# A nanobody against a polymer-forming cytoskeletal protein

The target, a polymer-forming cytoskeletal protein from Spirochaetota, or possibly one domain of it: MPIDEFNKIDEEYFTTTLEEDFYFEGDLKTEQSLIVKGIVKGTLQTSGLLVVGPNSTITADVRAKKLQCFGKIIGNILVEDDVYFHSPSIITGDVSAPEITLENGCILNGRVTMKK

The starting nanobody: QVQLQESGGGLVQAGGSLRLSCAAAGRTFLILLMGWFRQAPGKEREFVGTMRSYDDKTYYADSVKGRFIISRDNAKNTVYLQMNSLKPEDTAVYYCAARVLNYRTLGSDLYWGQGTQVTVSS

The site has two parts. One is the target's helical N-terminal region, including Ile3, Phe6, Ile9, Asp10 and Phe14, which meets the nanobody's framework and all three CDR loops. The other is a surface of strands and loops, including Ile35, Leu49, Val51 and Phe70, which meets CDR2 and CDR3. Residues are numbered sequentially along each chain, without an antibody numbering scheme.

All structures here are computed, and whether a change strengthens or weakens binding is a prediction that no measurement has confirmed. Each step makes one change to the incumbent, the best design so far, and is compared with it.

## CDR3 and the edge of CDR1

Step 1 is T105M, in CDR3, and the modelled interaction gets weaker. The binder's Thr105 only grazes the target's Lys37. Methionine replaces a short, branched, polar side chain with a long hydrophobic one, and the binder can then no longer be placed reliably on the target. So light a contact does not explain the result, although the shape of the loop may depend on this position.

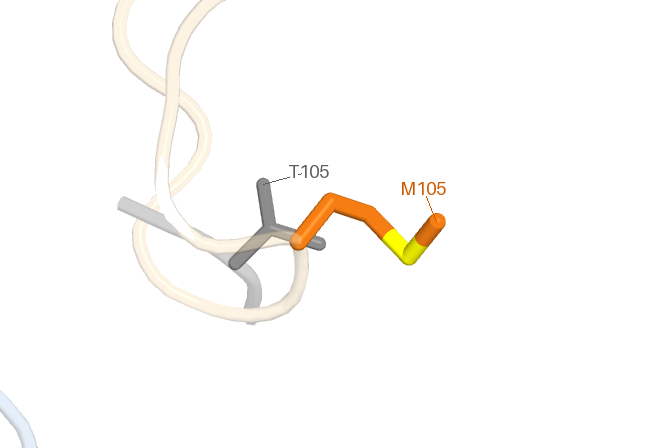
T105M, with the old side chain in gray and the new one in orange; target residues, blue in these close-ups, are too distant to appear here. Dashes in these pictures mark polar contacts in a single prediction; some don't hold up in repeat predictions, and the text doesn't count them.

Step 2 puts L30P into CDR1, which weakens the predicted interaction. The binder's Leu30 makes only a glancing contact with the target's Gln68, and the proline variant has no trustworthy bound structure. Proline restricts the backbone and removes an amide hydrogen, so it may disturb a loop whose neighbouring Phe29 rests on the target's Tyr84.

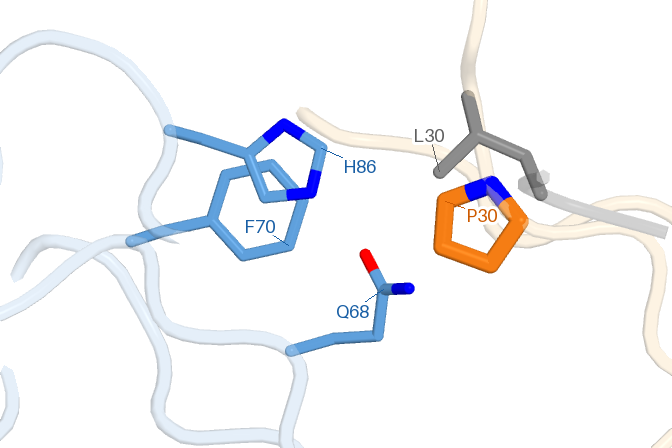
L30P, shown with the target's Gln68, Phe70 and His86.

With R99Q in step 3, the modelled interaction is weaker. Arg99 of CDR3 lies against the target's Phe6 and Asn7 and forms a hydrogen bond to Asn7. Glutamine can also form hydrogen bonds, but it is shorter and uncharged. Reach and positive charge may both matter beside this acidic helix, though the variant's placement is too uncertain to show what is lost.

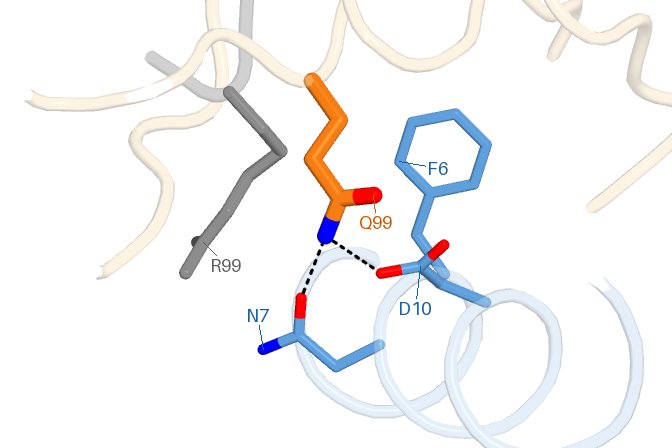
R99Q, shown with the target's Phe6, Asn7 and Asp10.

Step 4, L101F, gives a weaker computed interaction. Leu101 of CDR3 sits against the target's Val51, a pairing of two aliphatic side chains. Phenylalanine keeps the hydrophobic character but brings a larger, rigid ring, and the model finds no convincing way to dock the variant. A poor match of shape is a plausible cause.

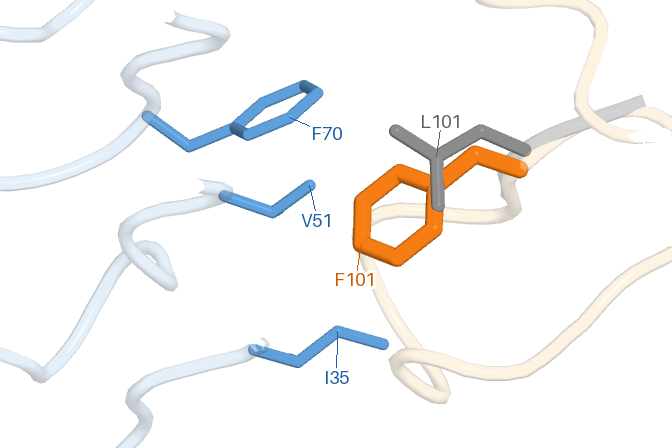
L101F, shown with the target's Ile35, Val51 and Phe70.

In step 5 the change is L106F, and the modelled interaction weakens. Leu106 of CDR3 nestles among the target's Ile35, Lys37, Val51, Gly53, Pro54 and Phe70, a mostly nonpolar hollow. With phenylalanine, the arrangement of the complex becomes uncertain. Leucine may already fill the available space, leaving little room for a ring.

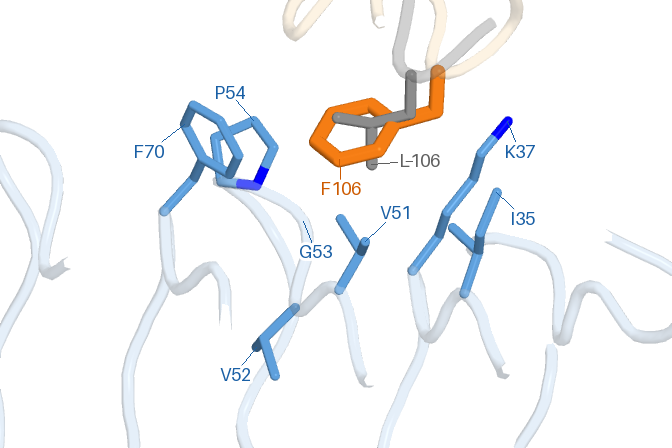
L106F, shown with the target's Ile35, Lys37, Val51, Gly53, Pro54 and Phe70.

## CDR2 and the nonpolar surfaces of helix and strands

Step 6 tries S53W in CDR2, and the modelled interaction stays about the same. Neither serine nor tryptophan at this binder position keeps a steady contact with the target. Over in CDR1, Leu30 settles against the target's Gln68 while Phe29 leaves its Tyr84. A large side chain seems to offer little when it has no partner, and the starting design remains the incumbent.

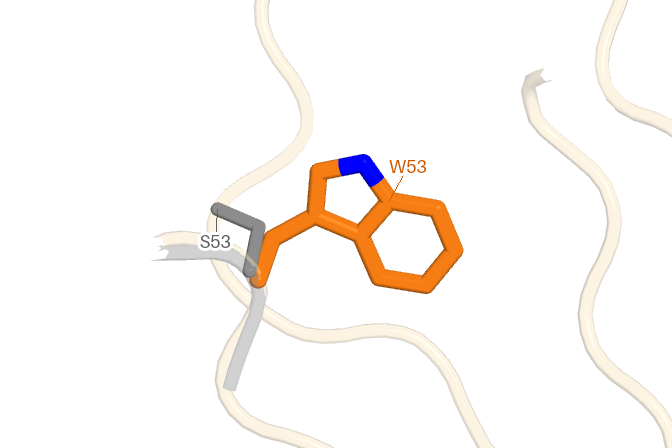
S53W, with no target residue near enough to be drawn.

L110R, in step 7, makes the predicted interaction weaker. Leu110 of CDR3 covers Ile3 and Phe6 in the target's helical region. Arginine brings a charged group to this oily surface, where it would be costly to strip of water. That is a likely reason, but the variant yields no dependable bound model in which to check it.

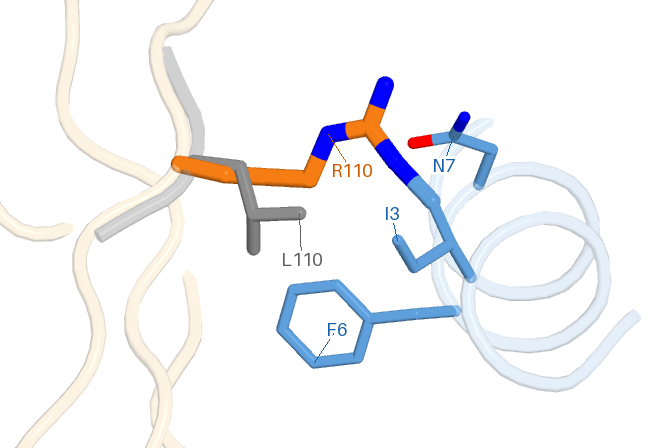
L110R, shown with the target's Ile3, Phe6 and Asn7.

Step 8 is L106Y, and the computed interaction comes out weaker. Tyrosine asks the hollow around the target's Ile35, Val51 and Phe70 to accept both a ring and a hydroxyl group in place of leucine. As with phenylalanine, the binder's position cannot be resolved. The shared result suggests that the ring is the difficulty, with or without the hydroxyl.

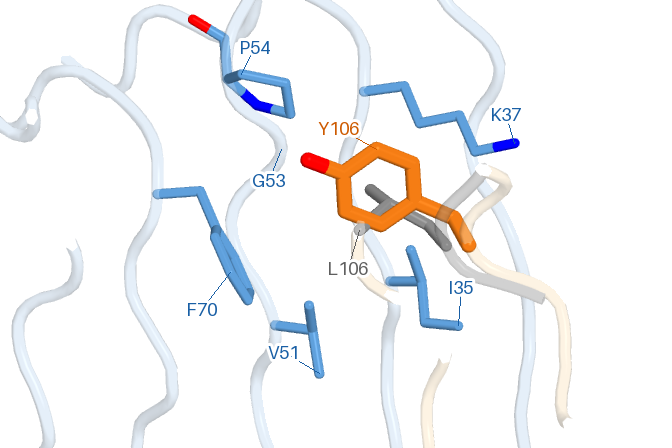
L106Y, shown with the target's Ile35, Lys37, Val51, Gly53, Pro54 and Phe70.

Step 9 makes the change Y54V in CDR2, and the modelled interaction gets much stronger. The binder's Tyr54 lies against the target's Gly48, Leu49 and Lys66 and forms a hydrogen bond to its Ser33. Valine gives up that bond, keeps the packing and also touches the target's Lys65. The binder's adjacent Asp55 now rests against Lys65 too.

The smaller side chain may let CDR2 sit more closely against Leu49 and the carbon stems of the lysines. A hydrogen bond can evidently be worth trading for what looks like a better fit. This design becomes the incumbent, and Val54 is carried forward.

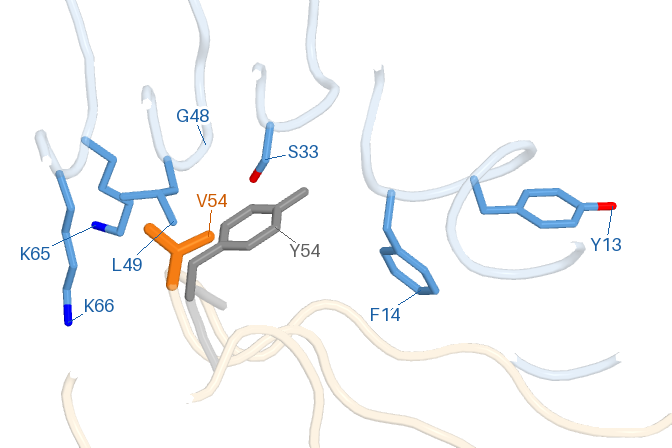
Y54V, shown with target residues including Ser33, Gly48, Leu49, Lys65 and Lys66.

In step 10, L33D weakens the modelled interaction. The binder's Leu33, in CDR1, packs against the target's Phe6, Asp10 and Phe14. Aspartate keeps only the packing with Phe6 and puts its negative charge near that of Asp10. Elsewhere, the binder's Lys57 loses a salt bridge to the target's Glu31, and its Arg99 no longer packs against the target's Asn7. Charge repulsion and reduced nonpolar cover probably both contribute.

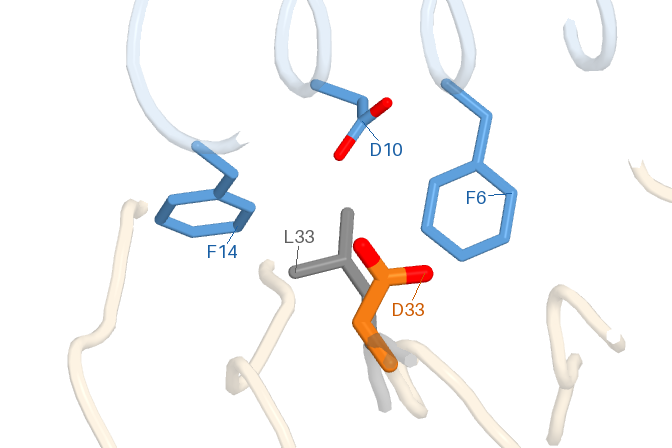
L33D, shown with the target's Phe6, Asp10 and Phe14.

## Around the target's Phe70 and Tyr13

Step 11 brings Y103R into CDR3, and the predicted interaction gets stronger. The binder's Tyr103 leans on the target's Phe70. Arginine keeps that contact and adds a hydrogen bond to the target's His86 and a salt bridge to the target's Glu103. Its long side chain appears to do two jobs, packing against the ring while carrying a charge out to polar partners. The new incumbent has Val54 and Arg103.

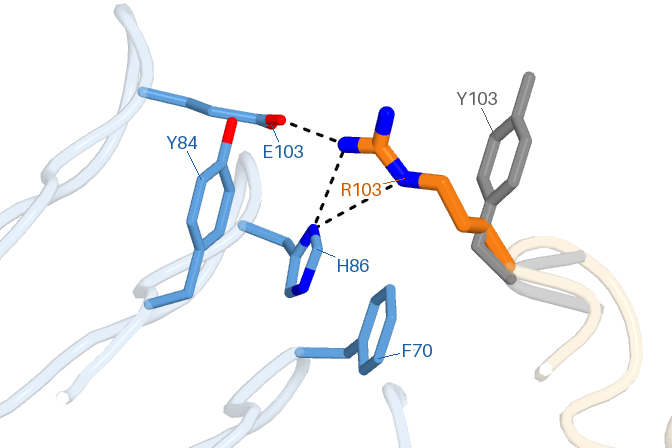
Y103R, shown with the target's Phe70, Tyr84, His86 and Glu103.

With L106G in step 12, the modelled interaction becomes much weaker. Where leucine fills the hollow, glycine merely brushes the target's Ile35, Lys37 and Pro54, and the contacts with Val51, Gly53 and Phe70 disappear. Glycine may also loosen the loop. Taken with the two aromatic variants, this suggests that the site needs to be filled, and by something of about leucine's size and shape.

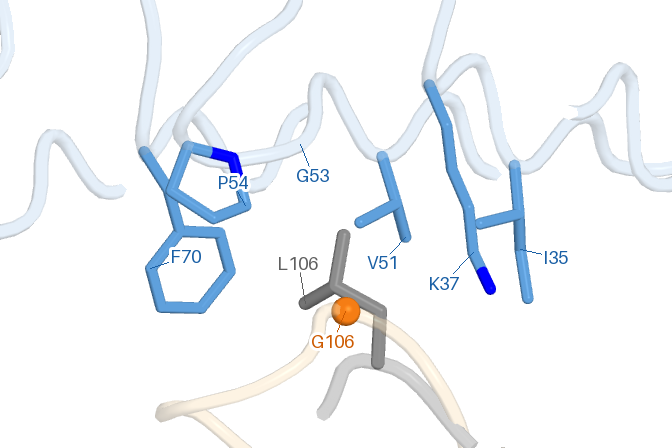
L106G, shown with the target's Ile35, Lys37, Val51, Gly53, Pro54 and Phe70.

Step 13, Y59M, leaves the computed interaction essentially unchanged. Tyr59 of CDR2 lies against the target's Ile9, Tyr13 and Phe14. Methionine loses Ile9 but stays with both aromatic residues, so a flexible nonpolar chain seems an adequate substitute for the ring here. With nothing gained, the incumbent keeps Tyr59.

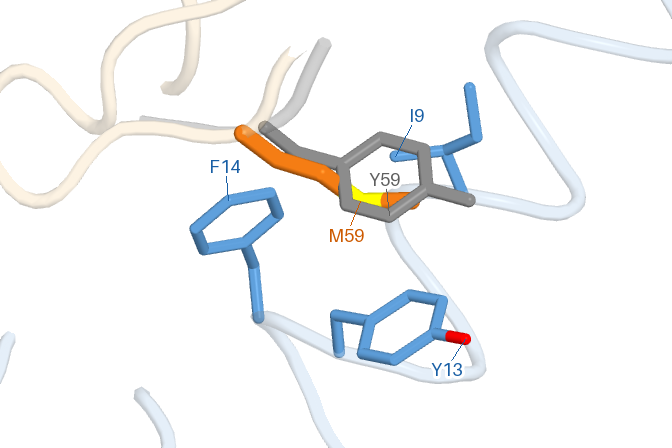
Y59M, shown with the target's Ile9, Tyr13 and Phe14.

The change in step 14 is L101Y, and the modelled interaction is far weaker. In the incumbent, Leu101 touches the target's Val51 and Phe70. Tyrosine keeps both and also reaches Ile35. However, the binder's Arg103 loses its bonds to the target's His86 and Glu103, and the binder's Phe29 loses a backbone hydrogen bond to the target's Gln68.

The ring may displace its surroundings to make room, which would also fit the result with phenylalanine. A new local contact has to be weighed against what happens across the rest of the interface.

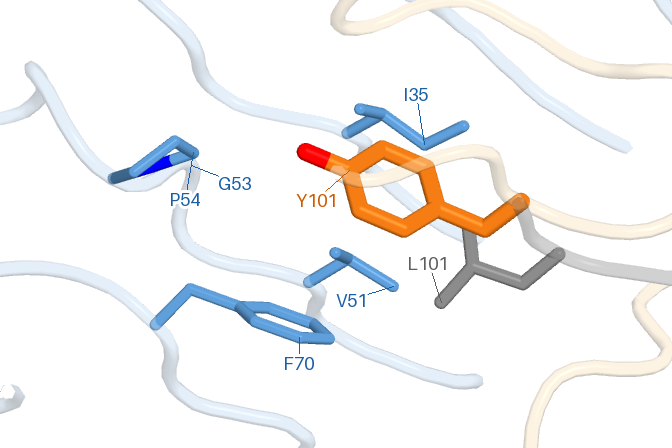
L101Y, shown with the target's Ile35, Val51, Gly53, Pro54 and Phe70.

## CDR3 between the helix and the strands

Step 15 is S108R, and the modelled interaction strengthens. The binder's Ser108 has no lasting contact with the target. Arginine forms a salt bridge with the target's Asp10, lies along its Thr15 and Ile35, and makes a hydrogen bond to its Thr17. The extra length seems to let one residue engage both the helix and the strands, with a charge that suits Asp10. Arg108 joins Val54 and Arg103 in the incumbent.

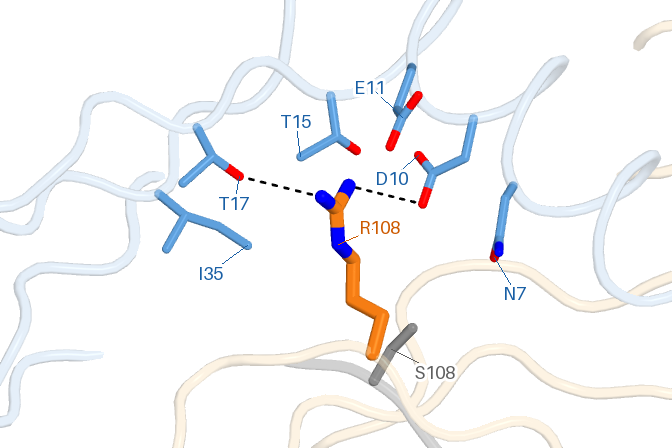
S108R, shown with target residues including Asp10, Thr15, Thr17 and Ile35.

L110D, in step 16, produces a weaker predicted interaction. Leucine covers the target's Ile3 and Phe6, whereas aspartate retains only Ile3. Packing along the helix also shifts: the binder's Leu33 exchanges the target's Asp10 and Phe14 for Ile9 and Tyr13, and its Leu32 picks up Phe14 as its Thr50 lets go. Both charges have now fared worse than leucine at position 110, which points to a need for a nonpolar side chain.

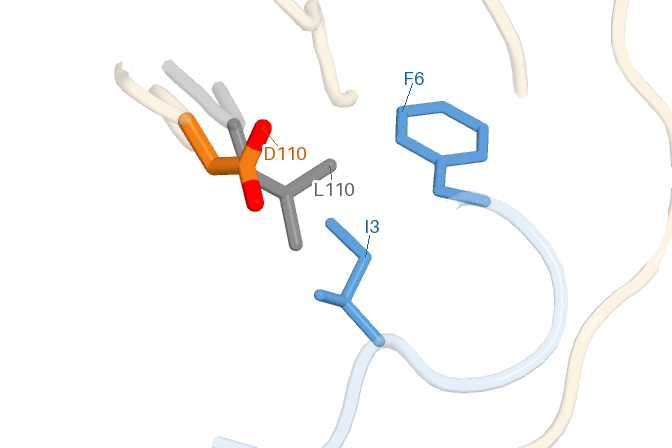
L110D, shown with the target's Ile3 and Phe6.

In step 17, T105K makes the modelled interaction much weaker. Lysine, like threonine, only skims the target's Lys37. The differences lie farther away: the binder's Leu33 and Thr50 lose their packing with the target's Phe14, its Arg52 loses a hydrogen bond to the Phe14 backbone, and its Trp112 gains a contact with the target's Ile3.

The local contacts do not account for so large a drop. Repulsion from Lys37 is possible, but it would not explain the result with neutral methionine. An effect on the shape of CDR3 would fit both.

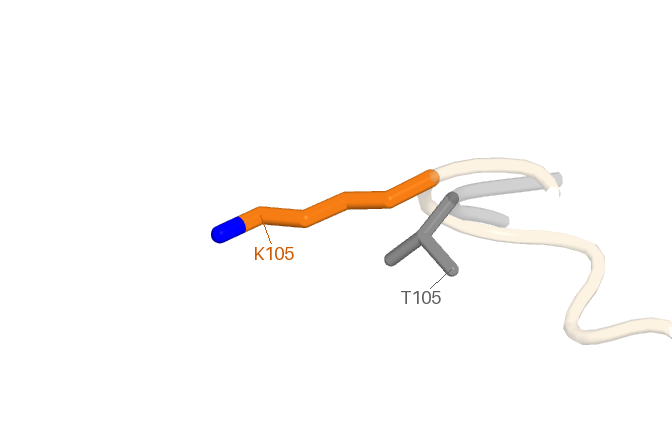
T105K, with no target residue close enough to be shown.

## The whole interface

The best design overall is the incumbent from step 15, carrying Y54V, Y103R and S108R. Its modelled interaction is much stronger than that of the start, and its interface is predicted with confidence.

Its sequence is: QVQLQESGGGLVQAGGSLRLSCAAAGRTFLILLMGWFRQAPGKEREFVGTMRSVDDKTYYADSVKGRFIISRDNAKNTVYLQMNSLKPEDTAVYYCAARVLNRRTLGRDLYWGQGTQVTVSS

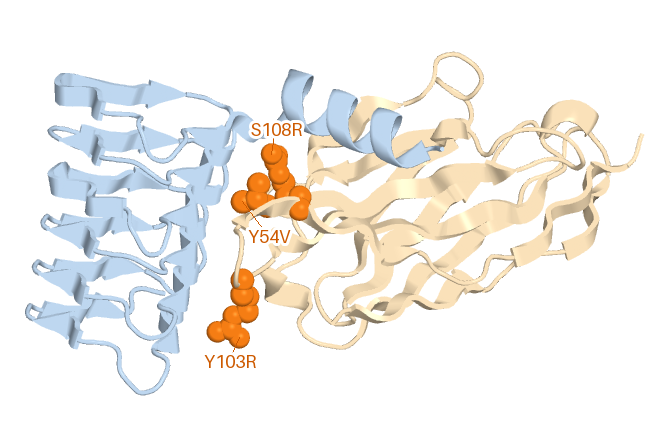
The final complex, with the target in pale blue, the binder in pale orange and the side chains that differ from the start as orange spheres.

Against this target, the predictions favor nonpolar cover on both parts of the site. On the helical region, the binder's Leu33 and Leu110 pack around the target's Phe6, with position 59 accepting tyrosine or methionine beside the target's Tyr13 and Phe14. The framework residues Phe37, Arg45 and Phe47 also touch this region, though they are not varied here. On the strands and loops, the predictions favor aliphatic side chains of modest size: leucine at binder positions 101 and 106 around the target's Val51 and Phe70, and valine at 54 beside its Leu49.

They favor arginine where it can both pack and reach an acidic partner. The binder's Arg103 pairs with the target's Glu103, while its Arg108 and, in the final model, Arg99 pair with the target's Asp10.

The changes to avoid, according to the same predictions, are aromatic rings at binder positions 101 and 106, glycine at 106, either charge at 110, aspartate at 33 and glutamine at 99. They also favor keeping Leu30 over proline and Thr105 over longer side chains, even though these binder residues make little direct contact with the target.